# Nanobody design against an IS110-like transposase domain

The target was the Transposase IS110-like N-terminal domain-containing protein from Actinomycetes.

Target sequence: MIYRGCLHVPRMIVGVNTHKDEHVAVVVDKLGVRIGQRNLPTTNTGYVGLEHWASSLGEIDAFGVEGTGSYGAGLARFLRSQGHKVIEVNRPDRSARRRLGKSDAL

Starting nanobody, numbered sequentially along the chain: EVQLQASGGGLVQPGGSLRLSCAASGITSSILKMSWYRQAPGKQREVVATIYNMGLTGYQDSVEGRFTISRDMAKNTVYLQMNSLKPEDTAVYFCNARVRLREAEDYWGQGTQVTVSS

In silico complex, binder last:
Amino acid sequence: MIYRGCLHVPRMIVGVNTHKDEHVAVVVDKLGVRIGQRNLPTTNTGYVGLEHWASSLGEIDAFGVEGTGSYGAGLARFLRSQGHKVIEVNRPDRSARRRLGKSDAL
Amino acid sequence: EVQLQASGGGLVQPGGSLRLSCAASGITSSILKMSWYRQAPGKQREVVATIYNMGLTGYQDSVEGRFTISRDMAKNTVYLQMNSLKPEDTAVYFCNARVRLREAEDYWGQGTQVTVSS
Repeated sequence: MIYRGCLHVPRMIVGVNTHKDEHVAVVVDKLGVRIGQRNLPTTNTGYVGLEHWASSLGEIDAFGVEGTGSYGAGLARFLRSQGHKVIEVNRPDRSARRRLGKSDAL
Repeated sequence: EVQLQASGGGLVQPGGSLRLSCAASGITSSILKMSWYRQAPGKQREVVATIYNMGLTGYQDSVEGRFTISRDMAKNTVYLQMNSLKPEDTAVYFCNARVRLREAEDYWGQGTQVTVSS
């Protein structure tokens, strides 16, 4: 069977609020509707789990990661190594749609 | 050019096991990860299991503990061992590789049908 792709695979942005011991990921579609949320540990195993979990919900356009120079540095480095677009955001869980300011035009 | 050849599907009873194989050829660049996806009729394609270049693995919640992804580096082959199969696992299974060229690109194999039915 020729794979044509899912006709209704949602395109998504993943916002990640980062903390010392855990990261909180929120997945939104291009209309800003929240699709899911998950907490994952701030470890390599947690980064893999976050990327895999988010990918299971649809196609990811970008990750908006808080603190890419601090608590989010490990996650950002991992996601970029996997070929994802990573955008630094201030408070992704508080203002996920607003952090994409320009992305509302998606 | 990267080519992926998936095999191992079939008809099996609930509780049974199957092992899917995905052989990669034409590799001239870094493979970042390899994944198994599945798509049931009328449903969205979903990632089932992934093995990353550094050896870590990830699983969809519904298959964790039942499915195991592994890699034979000498054969450039990735496997999905599927145990305790349920009717809900019925789908076409696809192999995917994400490869670092100038940008990261995805390559897909042909699907292999898995049917779990009594």

Nothing was measured at the bench; all structures and effects on binding were computed predictions.

## CDR2 and CDR3 contacts

Round 1 combined M54N in CDR2 with A104V in CDR3, and the variant was predicted to bind more tightly than the starting design. Position 54 gave up its contact with target F78, while V104 settled against target G83, which alanine had only grazed. The added packing may have helped, but neither change was tested alone. This variant became the current lead.

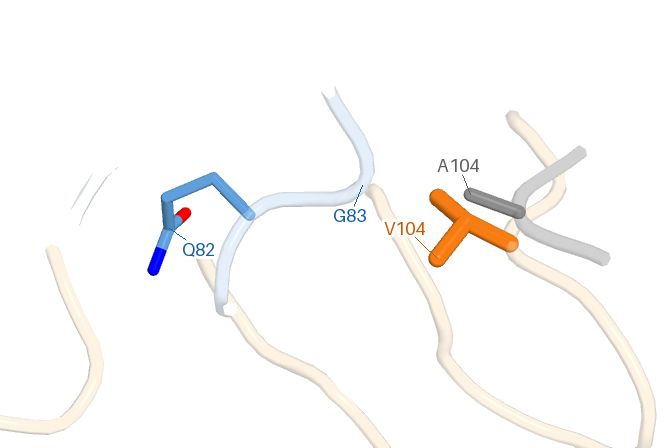
A104V beside target Q82 and G83, with the old side chain gray, the new one orange and target residues blue. The close-ups each come from a single predicted structure, whose polar contacts are dashed; the discussion ignores those that don't recur across predictions.

In round 2, L56I weakened the modelled interaction and was dropped. Isoleucine lay against target N44 and V48 as leucine had, but binder R100 lost its hydrogen bond to the backbone of target S81. Branching nearer the backbone may have fitted this patch less well.

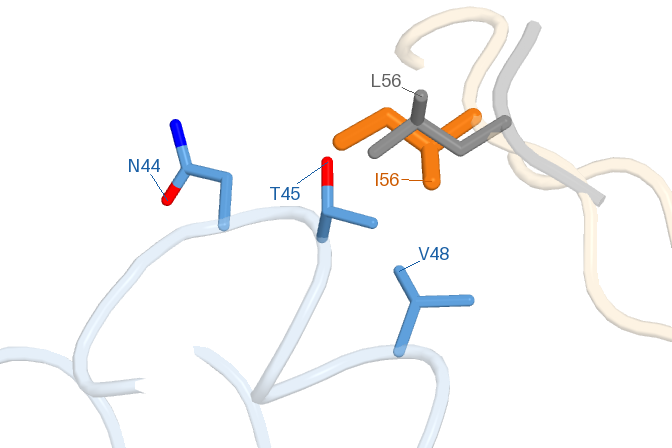
L56I beside target N44, T45 and V48.

With Y59F and R100K in round 3, predicted engagement remained about steady, and the current lead stayed. Position 59 lost its backbone hydrogen bond to target H52, and lysine did not keep arginine's bonds to the backbone of target R80 and S81. These bonds appeared dispensable here.

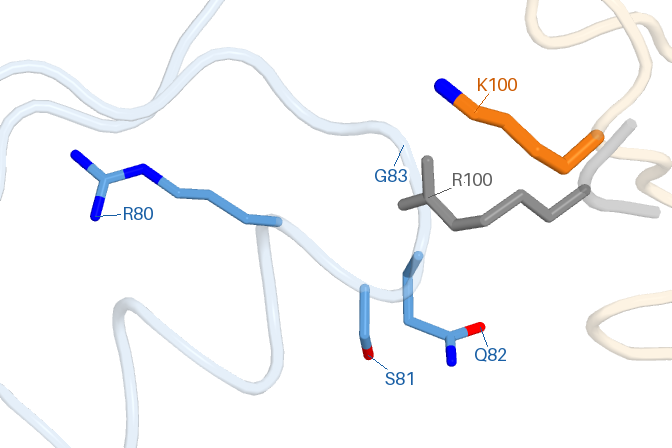
R100K beside target R80, S81, Q82 and G83.

Round 4 paired Y52G with Y59L, and the variant was expected to bind far less tightly than the current lead. It could not be placed reliably on the target. Binder Y52 had rested against target V48, F78 and Q82 and hydrogen-bonded to E51, so removing its side chain was a plausible cause, although Y59L may have contributed.

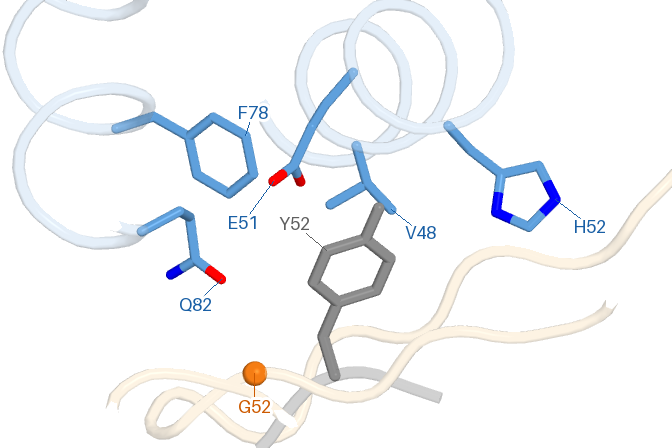
Y52G beside target V48, E51, H52, F78 and Q82.

In round 5, G58F with D106Y weakened the computed interaction. F58 pressed against target G49 and H52, while Y106 made no lasting contact. The nanobody shifted: its Y52 gained a hydrogen bond to the backbone of target H52, but its Q60 lost a backbone bond to that histidine and its D61 lost a salt bridge to target R38. The ring may have been too bulky for the original arrangement.

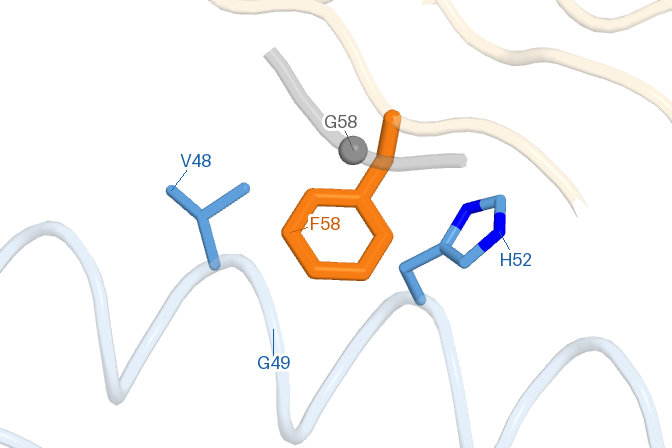
G58F beside target V48, G49 and H52.

With G58A in round 6, predicted engagement intensified. Glycine had only brushed target V48 and H52, whereas alanine sat against H52, and binder Y52 gained a hydrogen bond to the backbone of target V48. A methyl group probably filled a small gap without crowding it. G58A joined the current lead.

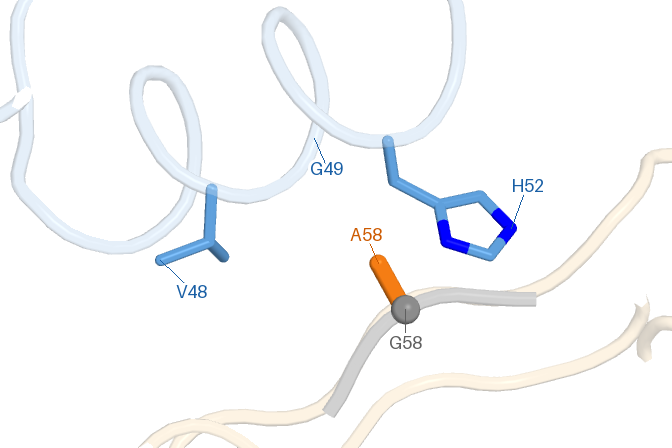
G58A beside target V48, G49 and H52.

Round 7 introduced E103G and D106N in CDR3, and the variant was predicted to bind more tightly than the current lead. Neither position held a stable target contact before or after, and binder Q60 lost its backbone hydrogen bond to target H52, so the contacts did not explain the gain. Removing two negative charges or altering the loop's flexibility may have mattered. Both changes were carried forward.

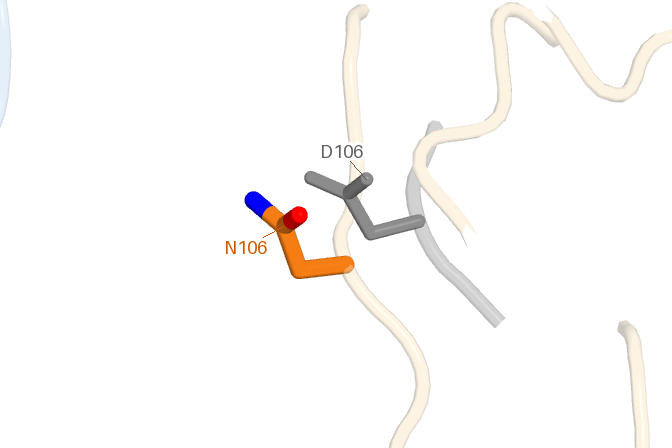
D106N, with no target residue near enough to be drawn.

## Along the target helix from N44 to S56

In round 8, L56F with R98K greatly weakened the modelled interaction. F56 kept leucine's contacts with target N44 and V48 and added T45, but K98 lost arginine's hydrogen bond to the backbone of target Q82. Either the larger ring or lysine's shorter reach could have been responsible.

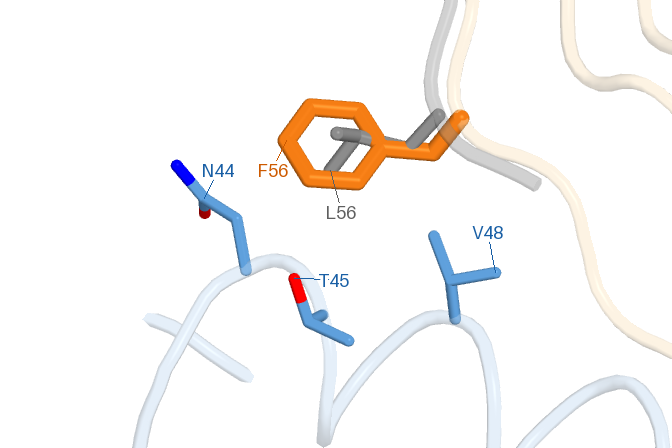
L56F beside target N44, T45 and V48.

With A58N in round 9, predicted engagement faded sharply. Asparagine touched target V48 as well as H52, yet the extra contact brought no net benefit. Its polar amide may have been crowded into a space where it shed water without finding a hydrogen-bond partner.

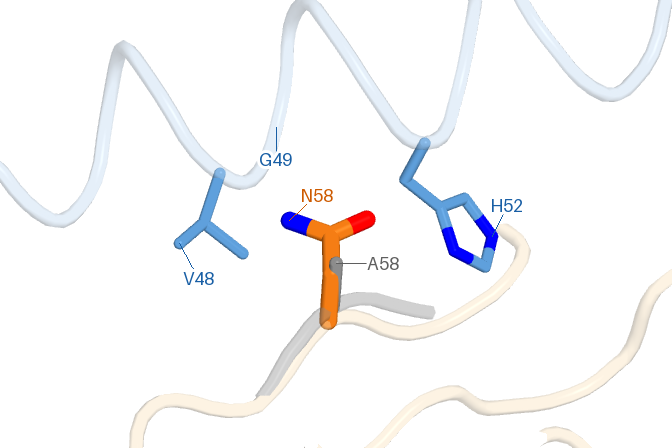
A58N beside target V48, G49 and H52.

Round 10 combined L56Q with R100Q, and the variant was expected to bind much less tightly than the current lead. Q56 retained target V48 but lost N44. Q100 merely skimmed target G83, where arginine had hydrogen-bonded to the backbone of target R80. This round could not separate the two losses.

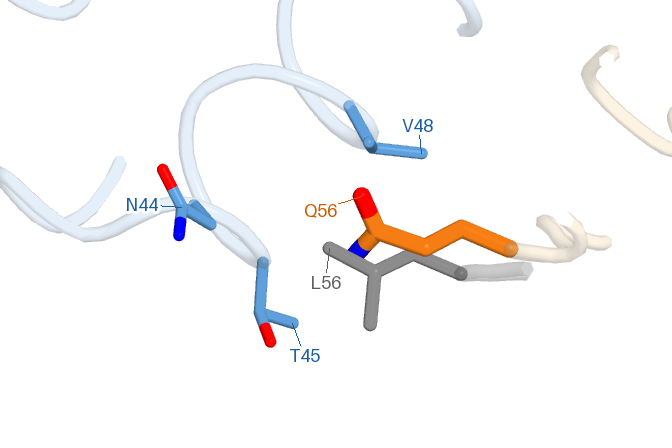
L56Q beside target N44, T45 and V48.

In round 11, T50K greatly weakened the computed interaction. Lysine traded threonine's hydrogen bond to target H52 for a salt bridge with target E51. Binder Y52 lost its bonds to the backbone of target V48 and H52, and framework V47 lost contact with target S56. The long side chain apparently disturbed more than its charge repaid.

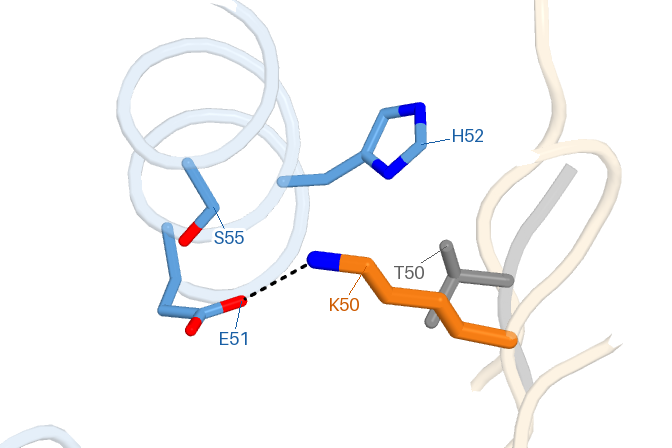
T50K beside target E51, H52 and S55.

With A58I in round 12, predicted engagement fell steeply. Isoleucine spread across target V48, G49 and H52, but binder T50 lost its hydrogen bond to target H52, and binder Y52 lost its bonds to the helix backbone. The bulk probably wedged neighbouring CDR2 residues out of position.

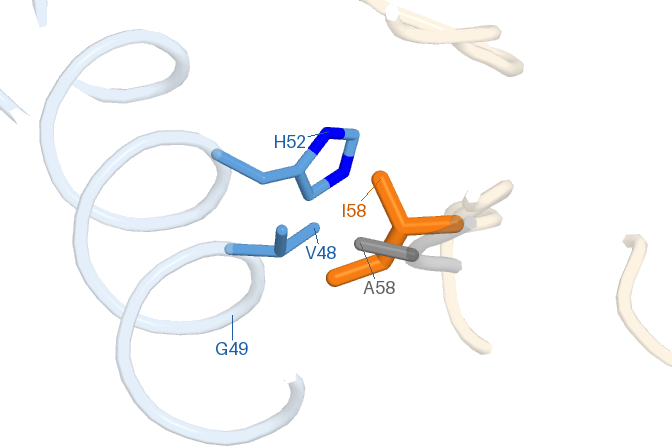
A58I beside target V48, G49 and H52.

Taken alone in round 13, L56Q was predicted to make binding far weaker than in the current lead. Contact with target N44 disappeared again, and a new hydrogen bond from binder R98 to target H84 did not compensate. Polar glutamine seemed a poor substitute for leucine's hydrophobic surface, and could by itself have accounted for round 10.

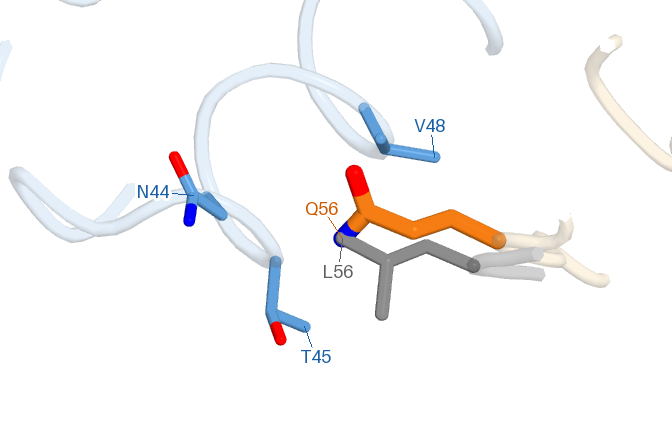
L56Q beside target N44, T45 and V48.

In round 14, L56Q with Y59T greatly weakened the modelled interaction. Q56 again kept target V48 and lost N44, while position 59 only grazed target H52 with either side chain. Threonine did not rescue the loss already seen with L56Q.

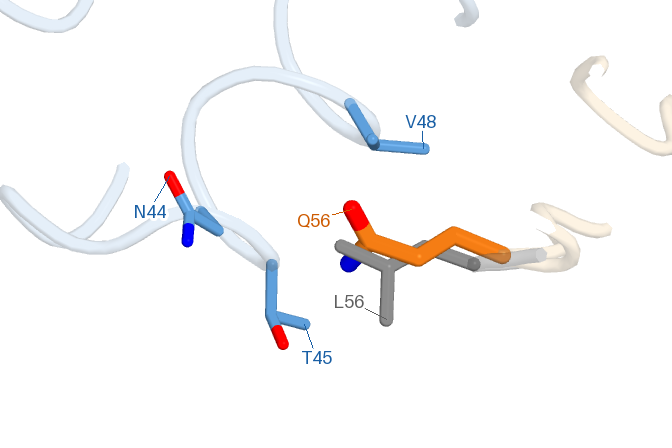
L56Q beside target N44, T45 and V48.

With A58V and R100K in round 15, predicted engagement dropped sharply. Valine reached target V48 in addition to H52, K100 lost the bond to the backbone of target R80, and the salt bridge between binder D61 and target R38 broke. Because R100K had been tolerated alongside Y59F, crowding at position 58 was the likelier cause, though it was not isolated.

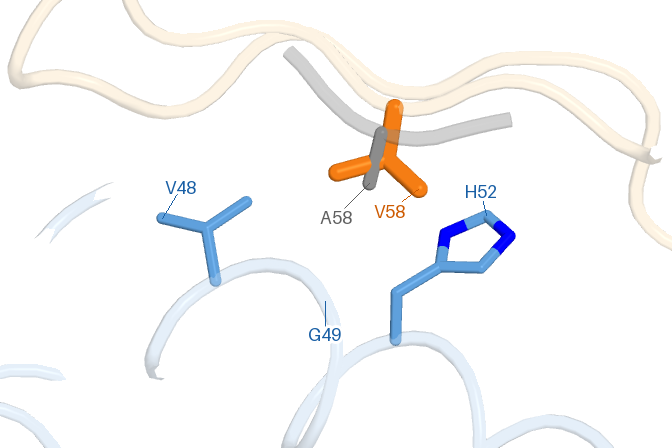
A58V beside target V48, G49 and H52.

Round 16 paired Y52H with T57I, and the variant was expected to bind far less tightly than the current lead. The binder's new histidine still lay against target V48, F78 and Q82, but lacked tyrosine's contacts with E51 and its bonds to the helix backbone. Binder N53 also lost a hydrogen bond to target Q82. Position 57 only skimmed target V48 before and after, which pointed tentatively to the missing tyrosine.

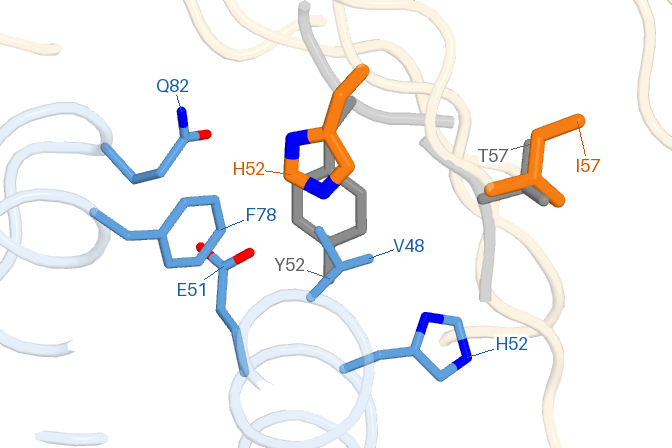
Y52H and T57I beside target V48, E51, H52, F78 and Q82.

In round 17, T50R greatly weakened the computed interaction. Arginine kept a hydrogen bond to target H52 and added packing there, but binder Y52 lost its bonds to the helix backbone, and binder N53 lost its bond to target Q82. As with lysine, a long, charged side chain seemed to unsettle its neighbours.

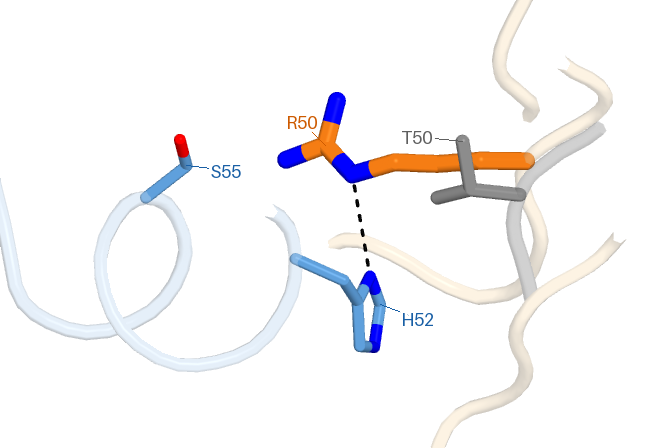
T50R beside target H52 and S55.

## The whole interface

The best design came from round 7 and carried M54N, G58A, E103G, A104V and D106N. It was predicted to bind far better than the starting nanobody, and its interface was modelled with confidence.

Final sequence: EVQLQASGGGLVQPGGSLRLSCAASGITSSILKMSWYRQAPGKQREVVATIYNNGLTAYQDSVEGRFTISRDMAKNTVYLQMNSLKPEDTAVYFCNARVRLRGVENYWGQGTQVTVSS

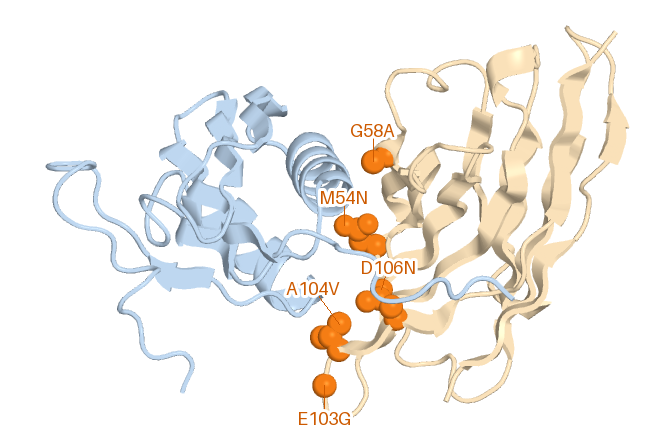
The final complex, with the target pale blue, the binder pale orange and side chains that differ from the start as orange spheres.

The predictions favored a CDR2 fitted closely to the target helix bearing V48, E51 and H52. On the binder, that meant tyrosine at 52 for both packing and hydrogen bonds, leucine at 56 against target N44 and V48, a compact hydrogen-bonding threonine at 50, and just a methyl group at 58.

Around this core, binder K33 and D61 formed salt bridges with target E51 and R38, framework V47 rested on target H52 and S56, and binder L32 and N53 met target Q82. In CDR3, R98 and R100 bonded to the target backbone and V104 covered target G83.

The predictions disfavored anything tried at 58 that was larger than alanine, long positive side chains at 50, glutamine or isoleucine at 56, and variants lacking Y52. Added contacts tended not to help when they cost the surrounding CDR2 hydrogen bonds or the D61 salt bridge.